The target is a bacterial holo-[acyl-carrier-protein] synthase.

Target sequence: MLGIDMVNVERIELAIKRRERFLYRVFSPEEIEEVKNRKKFYEALAGKFACKEAVIKALGGGLSPKDISVMHREDGSPYIILSDRARKKFESFMVNSIVVSISHDGGFAIAVAMLEKEVI

Starting antibody Fv, with heavy (HC) and light (LC) chains each numbered sequentially: VH: EVQLLESGGGVVQPGGSLRLSCAASGFTFSKYSMNWVRQAPGRGLEWVSAILAYTGRTYYADSVKGRFTISRDNSKNTLYLQMNSLRAEDTAVYYCAKLPDWLSYDTEREETAYWGQGTLVTVSS VL: DIVMTQSPLSLPVTPGEPASISCRSSQSLVHINGNTMLDWYLQKPGQSPQLLIYLASNRASGVPDRFSGSGSGTDFTLKISRVEAEDVGVYYCMQRRRLPFTFGQGTRLEIK

Structure prediction before any mutation:
């Protein structure tokens, strides 16, 4: 199963600037802390948002952005942390992993989420 | 302090049944998948069964499918293994275990293992 | 099923000397997320197994730094830089890449 989402970086920036509460309703403290000092702060957040939406689509919907925390390893590759609600949805599939990829270009962020099928 | 305490082992004849229990404490039992692992006398470790934390989905080794049923009661922090149609080759010490998770959706999960002391099941004619 | 093969099966060691245990899997244990789904356990005499190494190379909490794990793909090694008397027991590698989880046959480490 696959999910894909594309996000306009400027749209994310404007949403946060119009309502600071948007930042805290969509992103976890850990996500914000990871990027708060980044030069491309809004681009980084747009990437996380696209990834959250891609994962939610791959899990069949019914989740909010805060159910999916998007973090990065030291090599810059993304990984996710699931809420209890999202973990239950994930366990309901015959799969043993979910993996993600994020890319940015031209003022947009794109993310893909893929469920790896369980080999029984 | 984390504890897993197995009980319910004993001596049974082939074809008999036993129910093993494992009382868990010192961690949030309901958040973790749980496992049974057995060790025949003088032999190595063999994974037997697992039950997932959130859905309760169950998995079994081929050697026990159809005869063993894993279950859990999160309100009692207890894991169970119902063993039916027991055979001589089921003779082993049975361990209740929380193993590091195999589902790779979360790299912030605890990479810990907890094992009980084991309970001996002997199947002999 | 993924077959795990350990060698040697018996490893007599003089205290203070290094020891090395090999584990081979019949399939790659590398997960698409980059982790190598291989753990090492020690079962001391009369005790339950205890986790030594997780994800091929990470020491579990409380495990002395004389223990190290390495390897990727299908070939793995557990090393003890300087064996102590308390290290006696049976060492198992275990894969958790796919169900059913499978263990190697065990390596019995004993003092000469």
């Amino acid at each position: 199963m696959l999910g894909i989402d594309m996000v306009n970086v400027e749209r994310i920036e404007l949403a946060i600037k119009r309502r600071e509460r948007f930042l805290y309703r969509v992103f976890s403290p850990e996500e914000i802390e990871e990027v708060k000092n980044r030069k491309k702060f809004y681009e980084a957040l747009a990437g996380k948002f696209a990834c959250k939406e891609a994962v939610i689509k791959a899990l069949g919907g019914g989740l909010s952005p805060k159910d999916i925390s998007v973090m990065h390893r030291e090599d810059g590759s993304p990984y996710i942390i699931l809420s209890d609600r999202a973990r239950k949805k994930f366990e309901s599939f015959m799969v043993n992993s979910i993996v993600v990829s994020i890319s940015h270009d031209g003022g947009f962020a794109i993310a893909v989420a893929m469920l790896e099928k369980e080999v029984i | 302090e984390v504890q897993l305490l197995e009980s319910g082992g004993g001596v049974v004849q082939p074809g008999g049944s036993l129910r093993l229990s494992c009382a868990a404490s010192g961690f949030t039992f309901s958040k973790y998948s749980m496992n049974w692992v057995r060790q025949a006398p003088g032999r190595g470790l063999e994974w037997v069964s697992a039950i997932l934390a959130y859905t309760g989905r169950t998995y079994y080794a081929d050697s026990v499918k159809g005869r063993f049923t894993i279950s859990r009661d999160n309100s009692k922090n207890t894991l169970y293994l119902q063993m039916n149609s027991l055979r001589a080759e089921d003779t082993a010490v049975y361990y209740c275990a929380k193993l590091p998770d195999w589902l790779s959706y979360d790299t912030e999960r605890e990479e810990t293992a907890y094992w009980g002391q084991g309970t001996l099941v002997t199947v002999s004619s | 099923d993924i077959v795990m093969t350990q060698s040697p099966l018996s490893l007599p060691v003089t205290p203070g000397e290094p020891a090395s245990i090999s584990c081979r899997s019949s399939q790659s244990l590398v997960h698409i997320n980059g982790n190598t789904m291989l753990d090492w356990y020690l079962q001391k005499p009369g005790q339950s197994p205890q986790l030594l190494i997780y994800l091929a190379s990470n020491r579990a909490s409380g495990v002395p730094d004389r223990f190290s794990g390495s390897g990727s793909g299908t070939d793995f090694t557990l090393k003890i830089s300087r064996v102590e008397a308390e290290d006696v027991g049976v060492y198992y590698c275990m894969q958790r890449r796919r169900l059913p989880f499978t263990f190697g046959q065990g390596t019995r480490l004993e003092i000469k």

All structures and effects on binding described here are computed predictions, not measurements.

Trial 1 makes two replacements in the starting design, HC Y54→F and LC L99→I. In CDR-H2, Y54 lies against D84, R87, K88 and E91 on a target helix and hydrogen-bonds to D84, while L99 in CDR-L3 only grazes target E118. The pair is predicted to favor complex formation by a wide margin, and this becomes the working design. F54 gives up the D84 bond but keeps the packing and a backbone hydrogen bond to E91, and I99 brushes E118 and I120. The ring may matter more than its hydroxyl, though neither replacement can be credited separately.

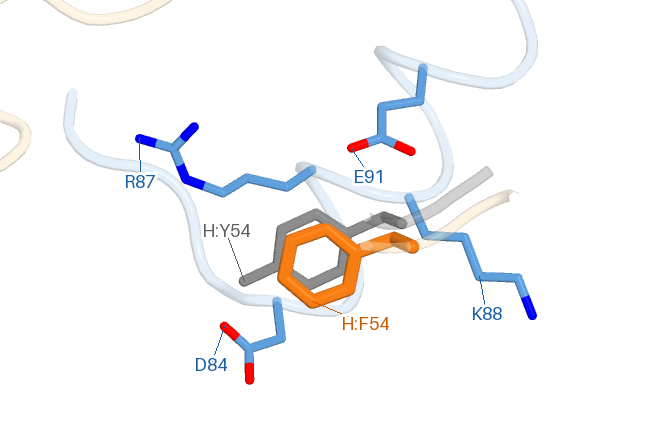
HC Y54→F beside target D84, R87, K88 and E91, with the old side chain gray, the new one orange and target residues blue. The close-ups each come from a single predicted structure, whose polar contacts are dashed; the discussion ignores those that don't recur across predictions.

Trial 2 is HC R109→N in CDR-H3, where the arginine rests against target R87 despite their like charges. The variant is predicted to bind the target worse and is dropped. N109 hardly reaches R87, so the long side chain's packing may be worth more than the repulsion costs.

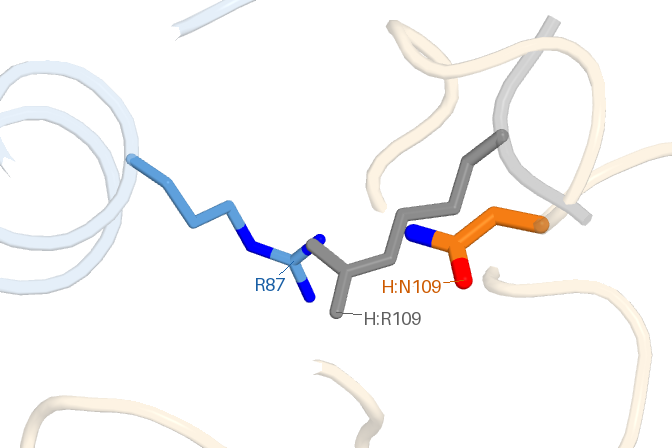
HC R109→N near target R87.

Trial 3 combines HC F54→L and HC R57→S. F54 covers the target helix, and its CDR-H2 neighbor R57 hydrogen-bonds to the backbone of target S92 and leans on M94. Binding is expected to decrease sharply relative to the working design, which stays. The variant has no reliable predicted placement on the target. Shrinking both side chains may remove too much of this loop's grip.

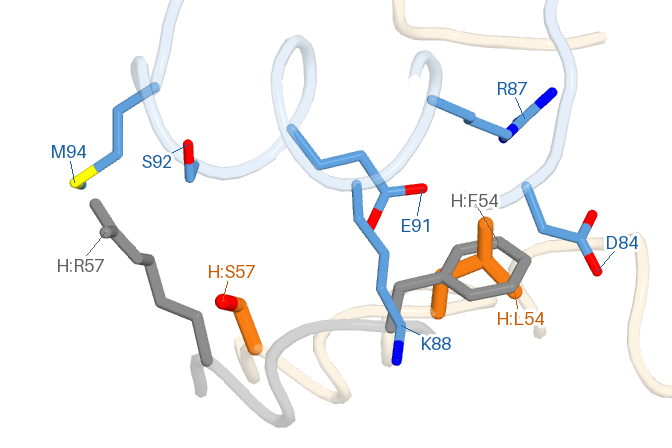
HC F54→L and R57→S with target D84, R87, K88, E91, S92 and M94.

Trial 4 pairs HC A53→L with HC R57→Q in CDR-H2. A53 just touches target E91, and R57 holds S92 and M94. Under these replacements, predicted affinity goes down, and neither is kept. L53 makes a backbone hydrogen bond to E91, but Q57 only skims E91, S92 and M94. Losing arginine's reach is a plausible cause, although the bulkier L53 could contribute.

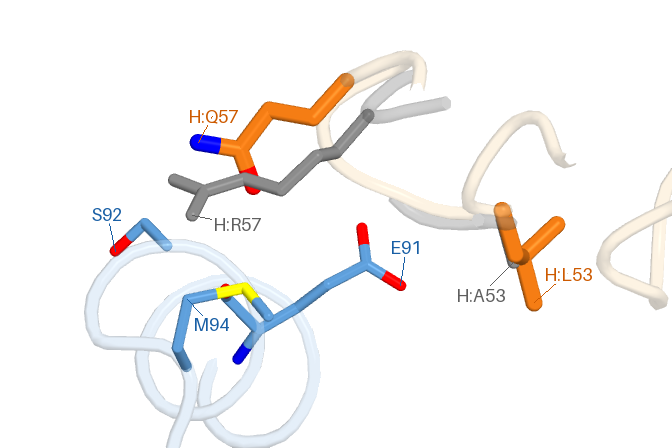
HC A53→L and R57→Q near target E91, S92 and M94.

Trial 5 makes HC Y105→F and HC R109→N in CDR-H3. Y105 nestles against target L82, R87, F90 and V95, and R109 also meets R87. Together the replacements are computed to disfavor complex formation strongly, and are set aside. F105 shifts away from R87 toward I80, S97 and I98, N109 has no lasting contact, and the backbone hydrogen bond between HC S104 and target N96 disappears. The loss exceeds that of R109→N alone, suggesting that the tyrosine hydroxyl helps keep the loop seated.

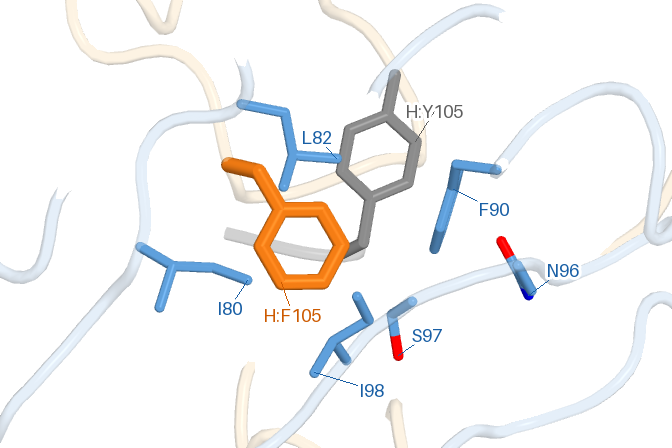
HC Y105→F with target I80, L82, F90, N96, S97 and I98, the old binder laid onto the new pose.

Trial 6 introduces HC D101→Y and HC S104→Y, also in CDR-H3. D101 forms a salt bridge with target R87, and S104 pairs backbone to backbone with N96 on a target strand. The variant is predicted to bind much worse, so the working design stands. Y101 trades the salt bridge for a hydrogen bond to E91, while Y104 keeps the N96 pairing and adds packing on F90 and S97. The added rings may strain the loop, but the contacts do not settle the cause.

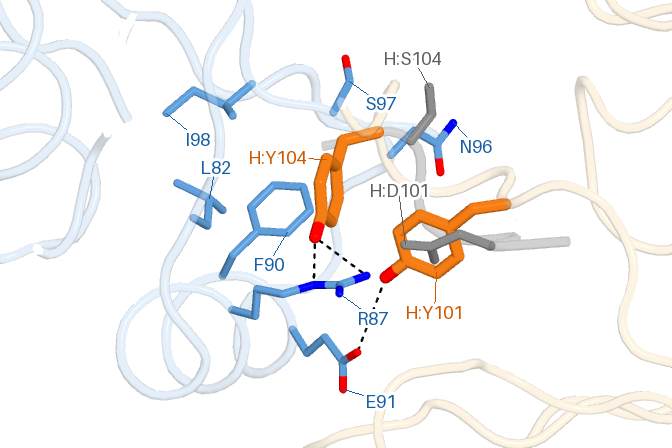
HC D101→Y and S104→Y among target L82, R87, F90, E91, N96, S97 and I98.

Trial 7 is LC M37→Q, at a CDR-L1 position with no persistent target contact. Binding is expected to fall below that of the working design, and methionine stays. Q37 is also clear of the target, yet the salt bridge from HC D101 to target R87 is lost. The effect is presumably indirect, perhaps through the way this residue supports the loops.

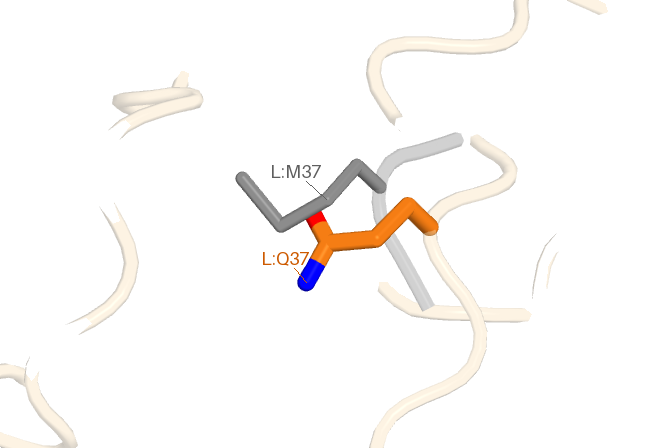
LC M37→Q, with no target residue close enough to be drawn.

Trial 8 combines HC F54→Y with LC I32→E. F54 sits on the target helix, and I32 in CDR-L1 lies across V99, M114, L115 and E116 on the target's strands. Predicted affinity drops steeply, and both are discarded. Y54 regains its hydrogen bond to D84, while E32 keeps only its contact with E116, a like charge. Placing an acid there at the expense of hydrophobic packing looks costly, though undoing part of trial 1 may also count.

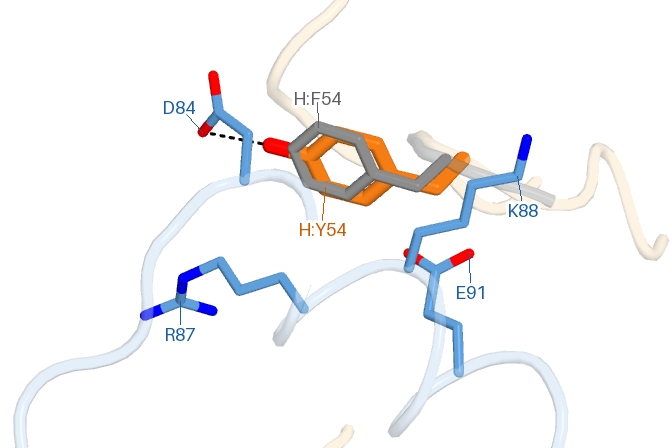
HC F54→Y against target D84, R87, K88 and E91.

Trial 9 changes the same helix and strand contacts with HC F54→L and LC I32→R. This is predicted to disfavor complex formation heavily, leaving the working design in place. As in trial 3, no dependable bound arrangement emerges. The shared leucine hints that the helix needs a flat ring, but it is never tested alone, and arginine may be a poor match for the nonpolar patch around target V99.

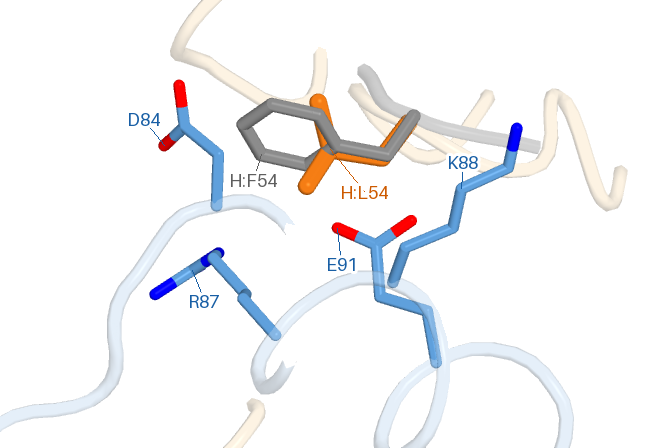
HC F54→L with target D84, R87, K88 and E91.

Trial 10 is HC E110→K, a charge reversal at a CDR-H3 residue that does not steadily touch the target. The variant is predicted to bind worse and is not retained. K110 makes no stable contact either, but HC Y59 leaves target M94 and I120, and HC R109 no longer sits close to the charge of target R87. A second positive charge beside R109 may rearrange the loop.

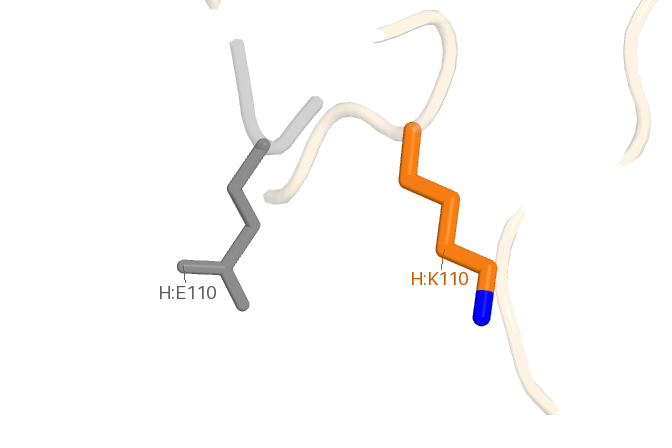
HC E110→K, the old binder laid onto the new pose, with no target residue close enough to be drawn.

Trial 11 makes HC S104→R, where the serine backbone pairs with target N96. Binding is expected to decrease, so serine remains. R104 preserves the pairing but adds no contact of its own, while HC Y59 moves from target M94 to E118 and HC D101 loses its salt bridge. Together with trial 6, this suggests that a small side chain suits the position.

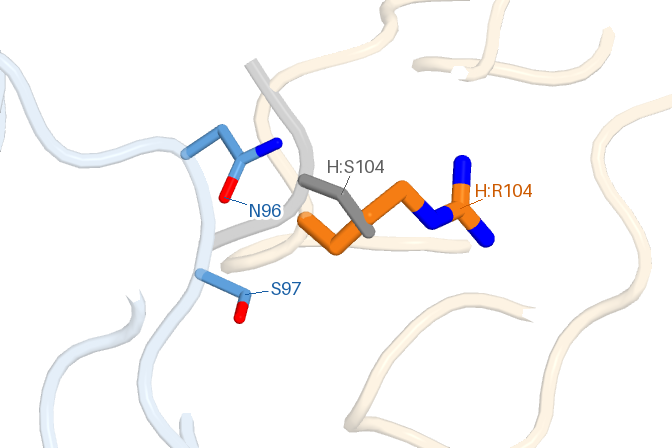
HC S104→R beside target N96 and S97.

Trial 12 is LC H31→L in CDR-L1, where histidine rests on the target strand at N96 and S97. Under this replacement, predicted affinity goes up, and the variant becomes the working design. L31 covers the same residues, LC N33 gains a backbone hydrogen bond to S97, and HC R57 and W102 add packing on S92 and M94, respectively. Leucine may let the loop settle more snugly on the strand. The salt bridge from HC D101 to target R87 is lost here too, so it appears dispensable.

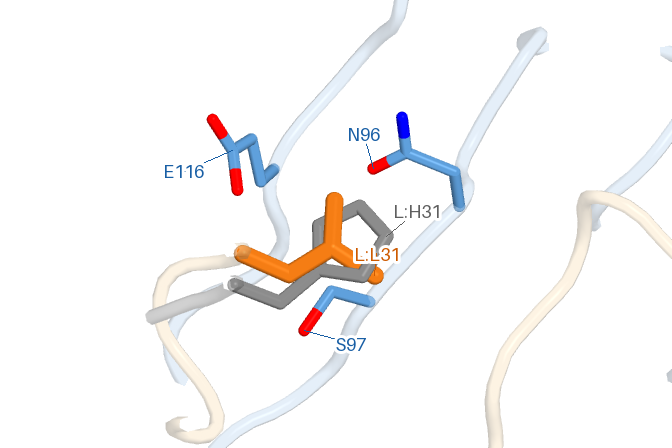
LC H31→L near target N96, S97 and E116.

Trial 13 pairs HC G56→E with LC R97→W. G56 in CDR-H2 has no regular target contact, whereas R97 in CDR-L3 forms salt bridges with target E116 and E118. The pair is computed to disfavor complex formation greatly and is rejected. W97 offers only a backbone hydrogen bond to N96, LC N33 loses its bonds to S97, and E56 grazes the like-charged E91. Removing a positive partner from the acidic patch is a likely cause, though replacing the flexible glycine may add to it.

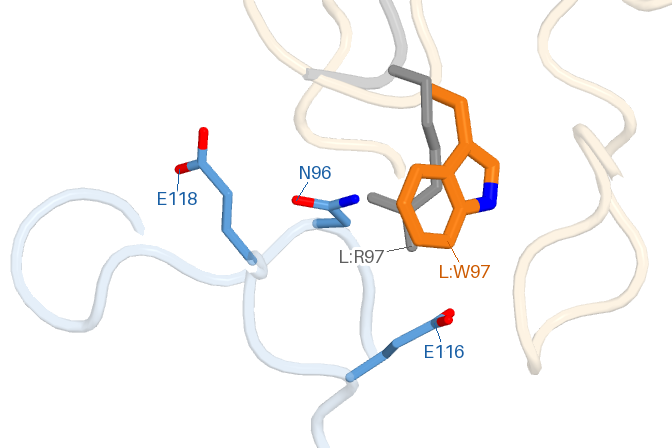
LC R97→W with target N96, E116 and E118.

Trial 14 makes HC K31→L and HC Y105→V. K31 in CDR-H1 forms a salt bridge with target D84, and Y105 packs against L82, R87 and F90. The variant is predicted to bind far worse, and the working design is unchanged. L31 scarcely meets D84, and HC F54 also loses its packing there. V105 touches I80, L82 and I98 but leaves R87 and F90. Either change could loosen the hold on the helix.

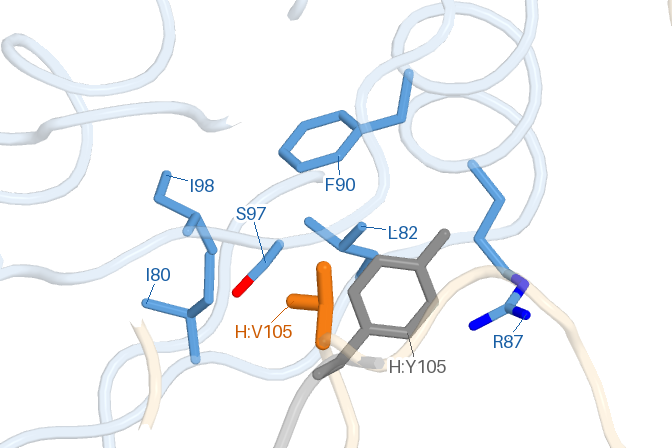
HC Y105→V among target I80, L82, R87, F90, S97 and I98.

The best design overall is that of trial 12, carrying HC Y54→F, LC L99→I and LC H31→L. It is predicted to bind far better than the start, with moderate confidence in the modelled interface.

Final sequences: VH: EVQLLESGGGVVQPGGSLRLSCAASGFTFSKYSMNWVRQAPGRGLEWVSAILAFTGRTYYADSVKGRFTISRDNSKNTLYLQMNSLRAEDTAVYYCAKLPDWLSYDTEREETAYWGQGTLVTVSS VL: DIVMTQSPLSLPVTPGEPASISCRSSQSLVLINGNTMLDWYLQKPGQSPQLLIYLASNRASGVPDRFSGSGSGTDFTLKISRVEAEDVGVYYCMQRRRIPFTFGQGTRLEIK

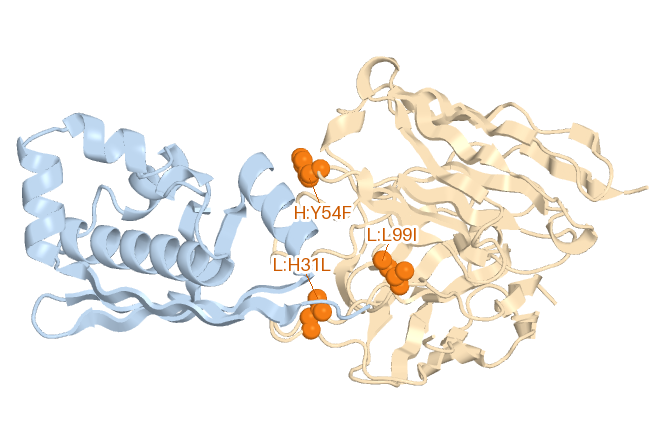
The final complex, with the target pale blue, the binder pale orange and the side chains that differ from the start shown as orange spheres.

The predictions favor a binder that grips both the target's D84–S92 helix and the neighboring strands. On the helix, they favor phenylalanine at HC 54, tyrosine at HC 105 against L82, R87 and F90, lysine at HC 31 opposite D84, and long arginines at HC 57 and 109. HC L52 and T55 hold E91 from the start and remain untested. On the strands, they favor a small HC 104 pairing with N96, leucine at LC 31 with LC N33 bonding to S97, and hydrophobic isoleucine at LC 32. Arginines at LC 97 and 98 complement the acidic patch at E116 and E118.

Several of these preferences rest on paired replacements and are therefore tentative. The predictions argue against shrinking the helix anchors, putting charge at LC 32, enlarging HC 104 or removing the positive charge at LC 97. They also favor keeping LC M37 and HC E110, which seem to matter without touching the target.